Q: A leucine on a greasy loop of the target, a DUF2158 domain-containing protein from Pseudomonas, sits between the chains of an antibody Fv. Numbering runs sequentially along each chain.

Target: MRNILKGDVVRLKSGGPLMTVGNLKEQRAILGFAASTFVLCQWFENEHIMEKWFDAAVLQPAGRDAKEKIRL

Starting design: VH: EVQLQQSGAELVKPGASVKLSCTASGFTFTLFWFHWVKQRPEKGLEWIGRIRVKNGDTKYDPKFQDKATITADTSSNTAYLQLSSLTSEDTAVYYCAGVYSYRFMYWGQGTTLTVSS VL: DIQMTQSPASLSASVGETVTITCRASGNIDDYVAWYQQKQGKSPQLLVYNAFIEADGVPSRFSGSGSGTQYSLKINSLQPEDFGSYYCQHTYTEPVTFGGGTKLEIK

Backbone model:
């Protein structure tokens, strides 16, 4: 999934808080390790800003995208 | 479950050669890269080199280029480290590591090599 | 070739303390850094990769940081099972090299 962008809202595939994407870093394939995207995620816990790098593979889109208002 | 089983301890004389083995089970051998790592207590961990099983491609640290030969045998799911012209400096524990990704990295238990007259 | 200089070589700390181990690369390694734990008589085990990402099953008290040529492993609230040796490794280009190691002794 190559479409995570800075400013997107995501969450862990297992659940948890909504997080804002603050940065991305691409890593090239090397030594048997596949190319990977790492995502710096930001969120609040009790008024404290939290920030952590995650592998993009564990994240899912979770934004409040009003474009999906059409009846499904 | 993935397992890497290394061959048993070796006691050899200077000037000889030795071939250490690392046998894999529980995964598709050809998907992996195999790394070899030397450990002497006073020197810590040293990367020797690696082989890409899919195509046999190898790379070595220059320090080991004339000492080590890394091969793999897909019929036996075994990676090998051959060390030539042994000296006391080759006395160490040797580890193999099978790598598909950082989430799929496996280590053998180590093989102790002692080079003594 | 890129060399990794790891410090300290040995460290003694008490259970519950926080410790930091550092590695300096001789050239930019762009966060291609792994950290390993090795307990006495055992093979190395991956703790952190890509400088910041904890490997599966690694307790959250372990964390990596740094950029460019300077990288650190932090262990918060040391536990008895954390004693052993720790190694950094760059994986930026071949040959991939290890730091000299840090022996962590718990008093």
């Amino acid at each position: 999934m190559r479409n995570i962008l800075k400013g997107d809202v995501v969450r862990l595939k297992s659940g948890g808080p909504l997080m804002t994407v603050g940065n991305l870093k691409e890593q090239r394939a090397i030594l048997g390790f596949a190319a990977s995207t790492f995502v710096l995620c930001q969120w609040f816990e009790n008024e404290h800003i939290m920030e952590k790098w995650f592998d993009a593979a564990v994240l899912q889109p979770a934004g409040r995208d009003a474009k999906e208002k059409i009846r499904l | 479950e993935v397992q890497l089983q290394q061959s048993g301890a070796e006691l050899v004389k200077p000037g000889a050669s030795v071939k250490l083995s690392c046998t894999a089970s529980g995964f598709t051998f050809t998907l992996f890269w195999f790394h070899w790592v030397k450990q002497r207590p006073e020197k810590g961990l040293e990367w020797i080199g690696r082989i890409r099983v899919k195509n046999g491609d190898t790379k070595y640290d220059p320090k080991f280029q004339d000492k080590a030969t890394i091969t793999a045998d897909t019929s036996s799911n075994t990676a090998y480290l051959q060390l030539s012209s042994l000296t006391s400096e080759d006395t160490a524990v040797y580890y193999c590591a099978g790598v598909y990704s950082y989430r799929f990295m496996y280590w053998g238990q180590g093989t102790t090599l002692t080079v003594s007259s | 070739d890129i060399q990794m200089t790891q410090s300290p070589a040995s460290l003694s700390a008490s259970v519950g303390e926080t410790v930091t181990i550092t590695c300096r690369a001789s050239g930019n390694i762009d966060d291609y850094v792994a950290w390993y734990q090795q307990k006495q008589g055992k093979s190395p085990q991956l703790l952190v990769y890509n400088a910041f990402i904890e490997a599966d099953g690694v307790p959250s008290r372990f964390s990596g940081s740094g950029s460019g040529t300077q990288y650190s492993l932090k262990i918060n609230s040391l536990q008895p099972e954390d004693f052993g040796s720790y190694y950094c490794q760059h994986t930026y280009t071949e040959p991939v090299t290890f730091g000299g190691g840090t022996k962590l002794e718990i008093k």

What holds that leucine?

A: Every structure and binding effect here is a computed estimate, not a measurement. Target Leu31 lies against heavy-chain Trp33 and His35 and light-chain Glu94 and Val96. The heavy-chain CDR-H3 loop covers nearby target Phe33, while the light chain reaches target Lys25, Gln27, Arg28 and an aromatic patch of Phe38, Trp53 and Phe54.

Q: What do heavy-chain p.Tyr102Arg and light-chain p.Ile53Met do?

A: This variant is predicted to bind more weakly. Tyr102 in CDR-H3 originally rests on target Phe33, and Ile53 in CDR-L2 on the aromatic patch. The variant has no reliable pose, so its contacts cannot explain the loss. The start remains the working design.

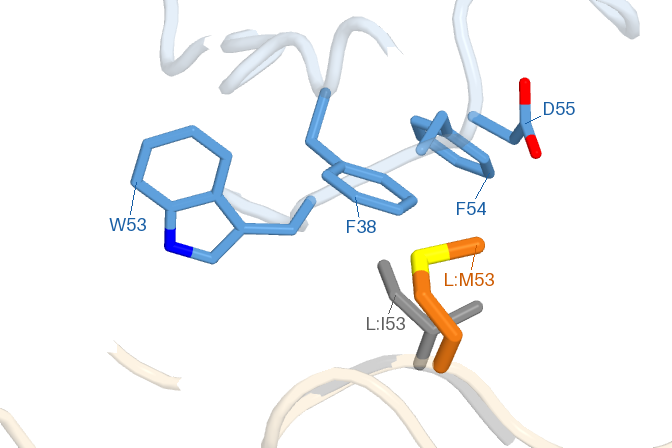
Light-chain p.Ile53Met, laid onto the earlier pose by target Phe38, Trp53 and Phe54, with the old side chain gray, the new orange and the target blue. These views use one predicted model apiece and draw its polar contacts as dashes; some don't hold up in repeat predictions, and the text doesn't count them.

Q: And heavy-chain p.Tyr102Ser with light-chain p.Ile53Thr?

A: The pair is expected to hurt, and is dropped. Smaller, polar side chains may cover the target's aromatic rings poorly, though the pose is too uncertain to tell.

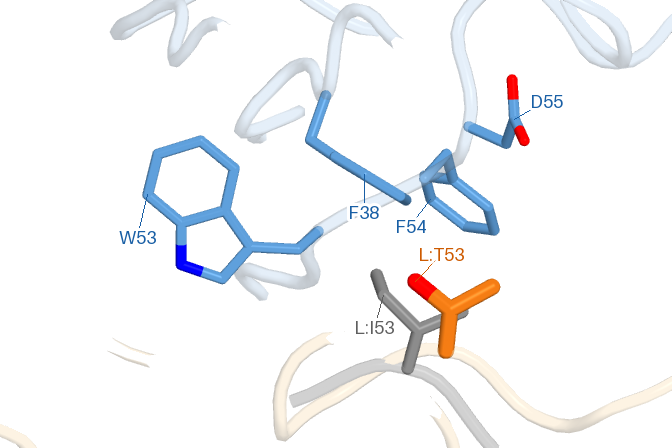
Light-chain p.Ile53Thr beside target Phe38, Trp53 and Phe54.

Q: What about light-chain p.Tyr49Glu with p.Asn50Ile?

A: Predicted binding hardly changes, so neither is kept. Framework Tyr49 leans on target Phe38, which Glu49 only grazes. In CDR-L2, Ile50 gives up asparagine's hydrogen bond to target Gln27 but lies against Lys25, Gln27 and Phe38. Heavy-chain Tyr102 also reaches Phe38, so new packing may offset the losses.

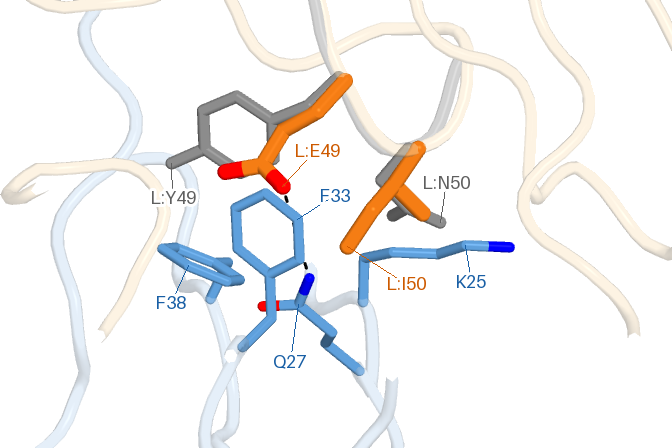
Light-chain p.Asn50Ile and p.Tyr49Glu near target Lys25, Gln27, Phe33 and Phe38, with the old binder laid onto the new pose.

Q: How do light-chain p.Tyr32Phe and p.Ile53Trp fare?

A: The variant is predicted to bind worse and is set aside. Tyr32 in CDR-L1 nestles against target Gln27, Arg28 and Ile30 and hydrogen-bonds to Arg28. Phenylalanine lacks its hydroxyl, and tryptophan might crowd the aromatic patch, but without a dependable pose both explanations are guesses.

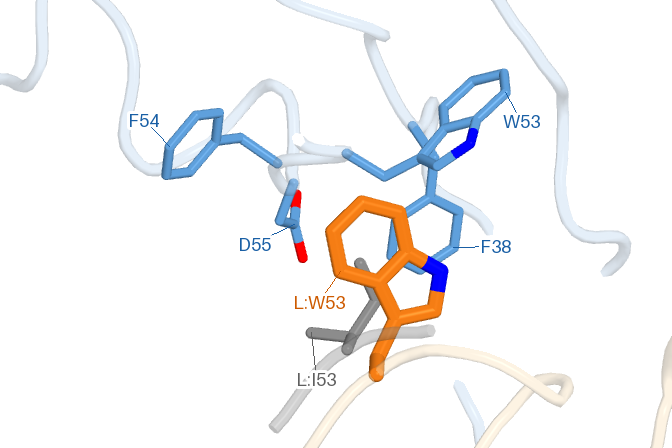
Light-chain p.Ile53Trp beside target Phe38, Trp53 and Phe54.

Q: What does light-chain p.Asp30Glu do?

A: It is expected to make little difference and is not adopted. Asp30 in CDR-L1 makes a salt bridge and a backbone hydrogen bond with target Lys25, whereas the longer glutamate merely brushes it. Those bonds appear dispensable here, perhaps because light-chain Asp31 also pairs with that lysine.

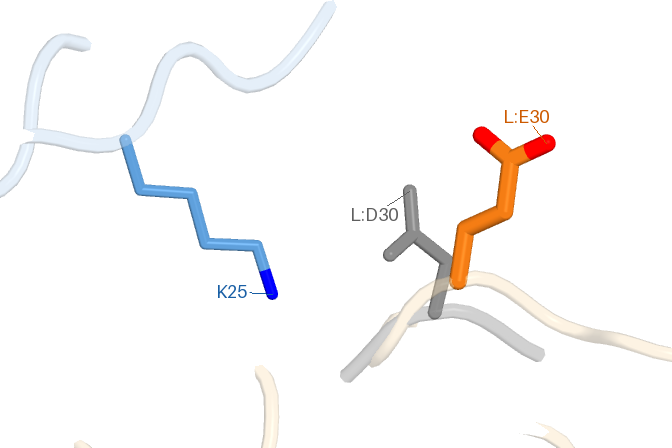
Light-chain p.Asp30Glu beside target Lys25.

Q: And light-chain p.Val96Thr?

A: This variant is predicted to bind much more tightly and becomes the working design. Threonine keeps valine's branched shape and its CDR-L3 contact with target Leu31, while adding a hydroxyl. Light-chain Thr91 now meets Leu31 too, and heavy-chain Tyr102 moves from target Phe33 to Ala34, forming a backbone-to-backbone hydrogen bond. The target loop may be better seated, though the local contact alone does not explain so large a gain.

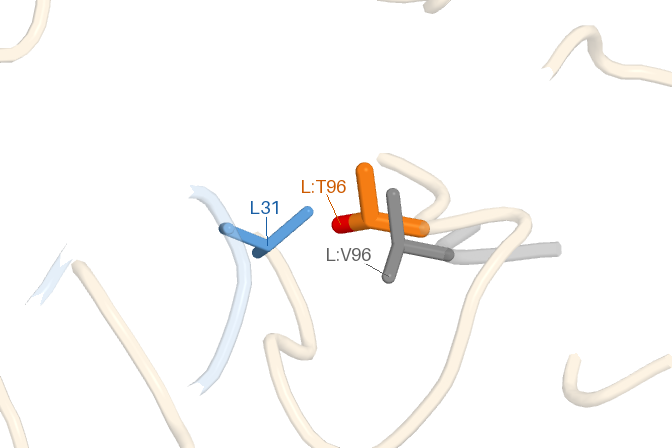
Light-chain p.Val96Thr beside target Leu31.

Q: What happens with light-chain p.Asn50His?

A: Predicted binding stays about level, and the working design stands. Asn50 at this stage simply rests on target Gln27 and Phe38. Histidine keeps both contacts, reaches Lys25 and hydrogen-bonds to Gln27, while light-chain Tyr49 bonds to target Asp55. The added contacts bring no clear benefit.

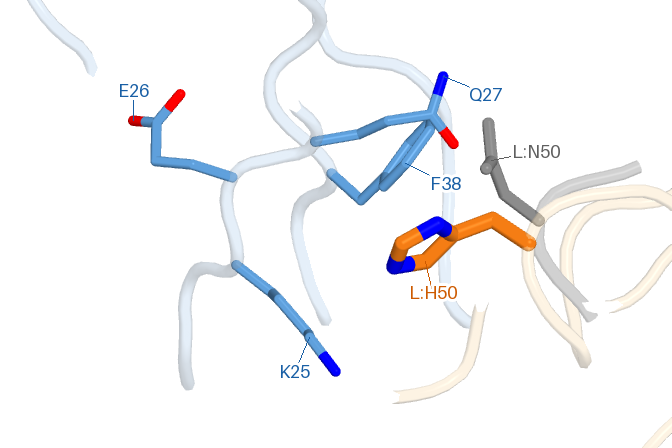
Light-chain p.Asn50His near target Lys25, Gln27 and Phe38.

Q: What about light-chain p.Ile53Met with p.Thr91Arg?

A: Together they are expected to help, and both enter the working design. Flexible, nonpolar Met53 covers the same aromatic patch as isoleucine. In CDR-L3, Arg91 keeps threonine's contact with target Leu31 and extends to Phe33, plausibly using its long carbon stem. Light-chain Phe52 gains target Lys25 and Phe38, although heavy-chain Tyr102 loses its backbone bond to Ala34. Neither mutation can be credited alone.

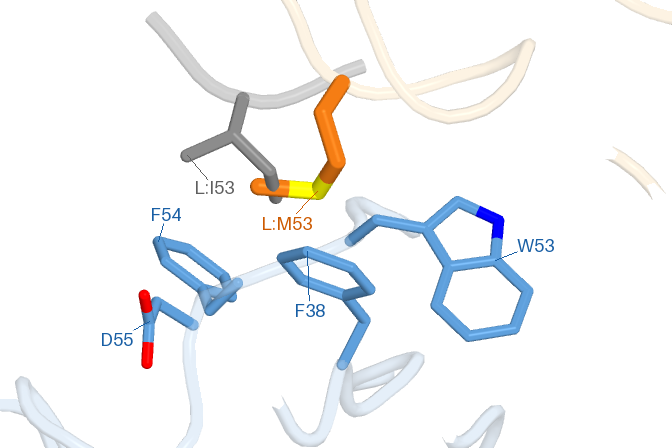
Light-chain p.Ile53Met beside target Phe38, Trp53 and Phe54.

Q: And light-chain p.Tyr92Val?

A: The variant is predicted to bind far more weakly and is discarded. Tyr92 in CDR-L3 lies along target Arg28 and hydrogen-bonds to it through its own backbone. Valine loses both interactions and touches Ile30 instead. Heavy-chain His35 also releases target Leu31, and heavy-chain Val99 releases Gly32, suggesting that the change unsettles the whole target loop.

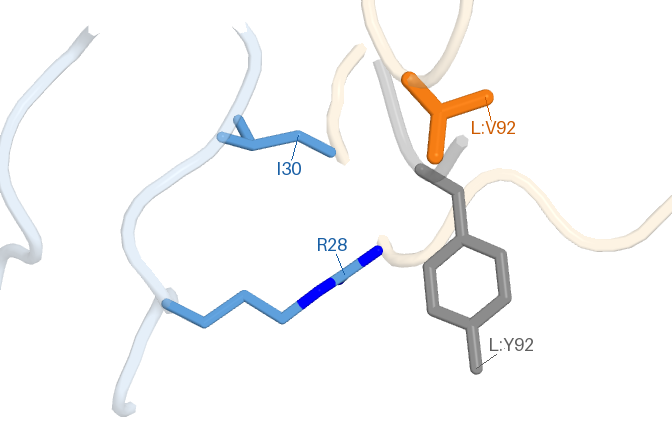
Light-chain p.Tyr92Val near target Arg28 and Ile30.

Q: How about light-chain p.Asp30Thr with p.Tyr92Asp?

A: These are expected to hurt, so neither stays. Asp92 preserves the backbone bond to target Arg28 and replaces tyrosine's packing with a salt bridge. Thr30 loses aspartate's bonds to Lys25 and just skims Gln27. Since Glu30 loses those bonds at no clear cost, the missing ring or the missing charge at light-chain 30 may matter more.

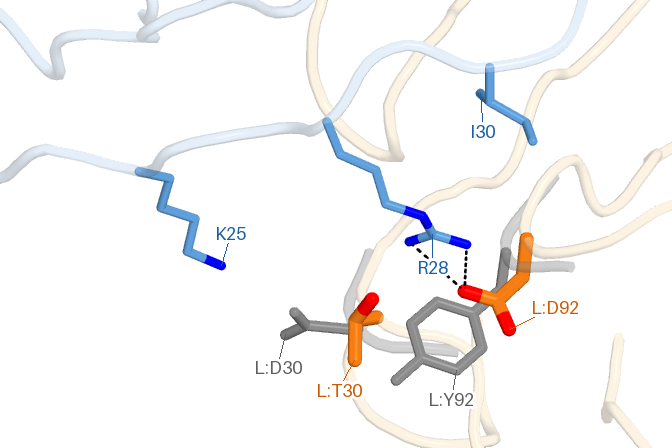
Light-chain p.Tyr92Asp and p.Asp30Thr near target Lys25, Arg28 and Ile30.

Q: What do heavy-chain p.Tyr102Arg and light-chain p.Tyr49Glu do?

A: Binding is predicted to be much the same, and they are not carried forward. Tyr102 by now touches target Ser36 and hydrogen-bonds to Asp55. Arg102 bonds to Ser36, touches Phe38 and forms a salt bridge with Asp55, as does heavy-chain Arg103. Glu49 loses tyrosine's contact with Phe38, so gains and losses may cancel.

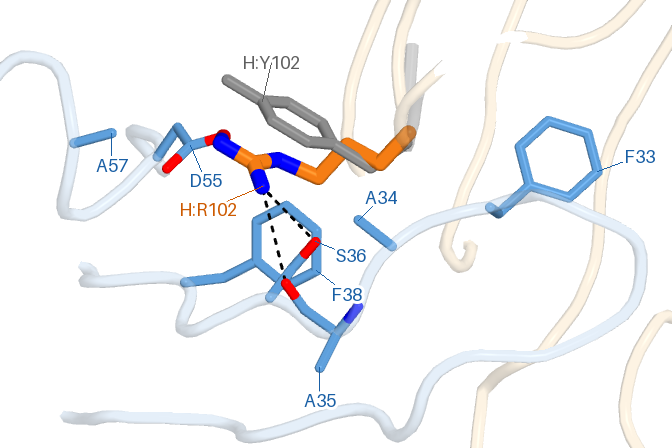
Heavy-chain p.Tyr102Arg near target Ser36, Phe38 and Asp55.

Q: What about heavy-chain p.Arg103Asn with light-chain p.Asp31Gln and p.Asn50His?

A: This variant is predicted to bind better and takes over as the working design. In CDR-H3, Arg103 has no lasting target contact, whereas Asn103 hydrogen-bonds to target Ser36. Gln31 in CDR-L1 surrenders aspartate's salt bridge to Lys25, but His50 adds hydrogen bonds to Lys25 and Gln27. Heavy-chain Met105 also settles on target Phe33. His50 alone is neutral in the earlier background, so the gain may depend on its companions.

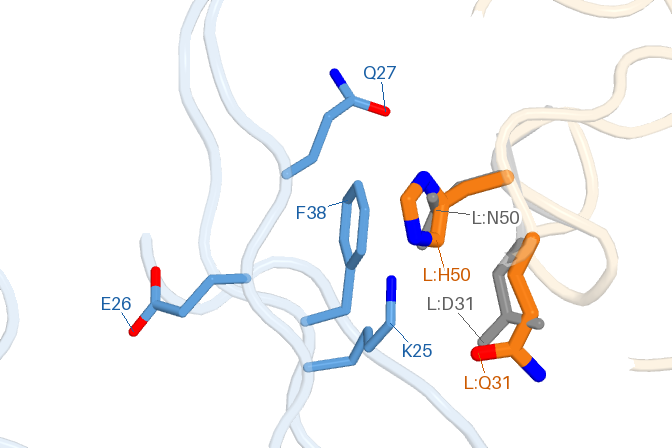
Light-chain p.Asn50His and p.Asp31Gln near target Lys25, Gln27 and Phe38.

Q: And light-chain p.Glu94Asn with p.Thr96Ile?

A: They are expected to hurt badly and are left out. Both original CDR-L3 residues cradle target Leu31. A shorter side chain at 94 and a bulkier one at 96 could spoil that pocket, but no trustworthy pose emerges to show it.

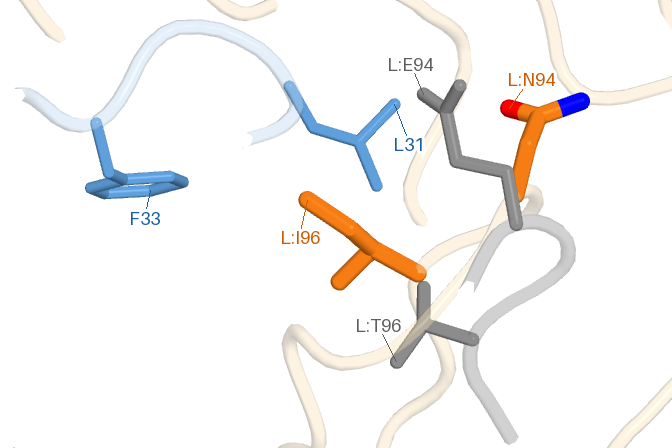
Light-chain p.Thr96Ile and p.Glu94Asn near target Leu31 and Phe33.

Q: What happens with heavy-chain p.Tyr102His and p.Phe104Lys?

A: The variant is predicted to bind more tightly, and both join the working design. Neither old CDR-H3 residue holds the target steadily at this stage. His102 only grazes target Ala34, and Lys104 only grazes Phe33, while light-chain Gln31 closes onto Lys25. These sparse contacts leave the gain largely unexplained.

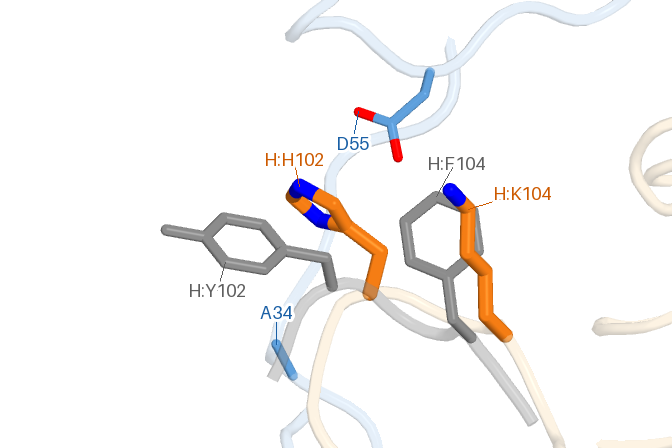
Heavy-chain p.Tyr102His and p.Phe104Lys near target Ala34 and Asp55.

Q: What does light-chain p.His50Lys do?

A: It is predicted to bind much worse, so histidine stays. Lysine still lies against target Gln27 and Phe38 but loses the hydrogen bonds to Lys25 and Gln27, and light-chain Asp30 loses its hold on Lys25. Because uncharged isoleucine is tolerated here without such bonds, repulsion from target Lys25 is a plausible cause.

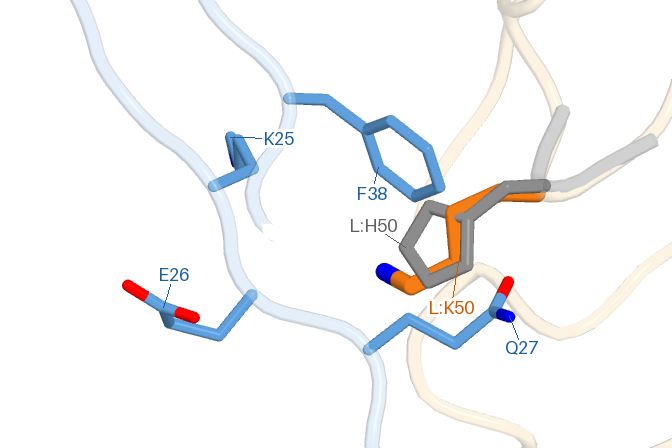
Light-chain p.His50Lys near target Lys25, Gln27 and Phe38.

Q: And heavy-chain p.Val99Met with light-chain p.Tyr32Asp and p.Met53Ile?

A: The combination is expected to hurt greatly and is not kept. Val99 in CDR-H3 fits against target Gly32 and Phe33, Tyr32 against Gln27, Arg28 and Ile30, and Met53 against the aromatic patch. Ile53 works in earlier designs, so crowding at heavy-chain 99 or losing the tyrosine ring seems likelier to matter, but the pose is unresolved.

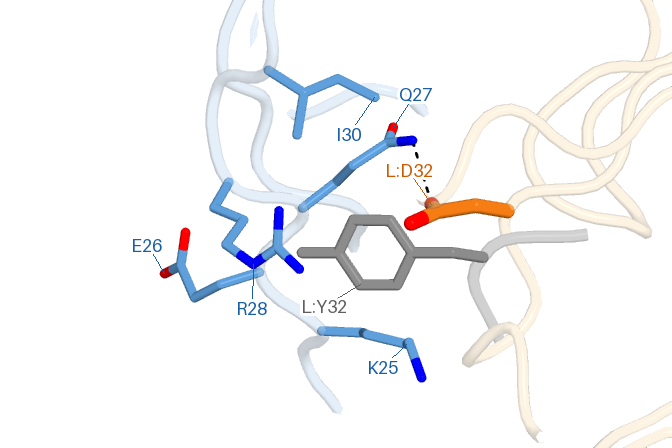
Light-chain p.Tyr32Asp near target Gln27, Arg28 and Ile30.

Q: Which design comes out best?

A: The working design, which has a confident modelled interface and is predicted to bind far better than the start. It carries heavy-chain p.Tyr102His, p.Arg103Asn and p.Phe104Lys, and light-chain p.Asp31Gln, p.Asn50His, p.Ile53Met, p.Thr91Arg and p.Val96Thr.

Final design: VH: EVQLQQSGAELVKPGASVKLSCTASGFTFTLFWFHWVKQRPEKGLEWIGRIRVKNGDTKYDPKFQDKATITADTSSNTAYLQLSSLTSEDTAVYYCAGVYSHNKMYWGQGTTLTVSS VL: DIQMTQSPASLSASVGETVTITCRASGNIDQYVAWYQQKQGKSPQLLVYHAFMEADGVPSRFSGSGSGTQYSLKINSLQPEDFGSYYCQHRYTEPTTFGGGTKLEIK

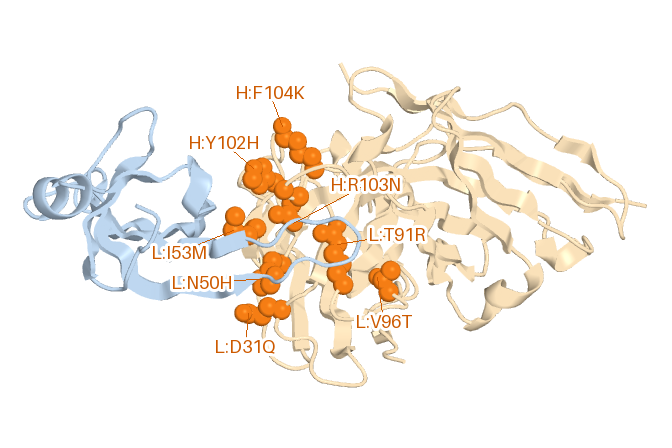
The whole final complex, with the target pale blue, the binder pale orange and side chains that differ from the start as orange spheres.

Q: What does this target want from a binder?

A: The predictions favor a snug pocket for target Leu31, lined by heavy-chain Trp33 and His35 and light-chain Arg91, Glu94 and Thr96. That small, polar threonine gives the clearest isolated gain. Neighboring target Phe33 is covered by the nonpolar heavy-chain Val99 and Met105, along with Asn103 and light-chain Arg91.

Around target Arg28, they favor tyrosines at light-chain 32 and 92; every variant replacing either fares worse, though only Val92 is tested alone. Target Lys25 and Gln27 suit an acid at light-chain 30 and a largely uncharged hydrogen-bonding residue, such as histidine, at 50. The aromatic patch takes a medium-sized nonpolar residue at light-chain 53, supported by Tyr49 and Phe52, while light-chain Glu54 pairs with target Lys52.

They argue against lysine at light-chain 50, valine at 92 and, less certainly, reshaping the Leu31 pocket with Asn94 and Ile96. Variants with extra salt bridges show no predicted gain, so preserving the fit around the target loop appears to matter more than adding charge pairs.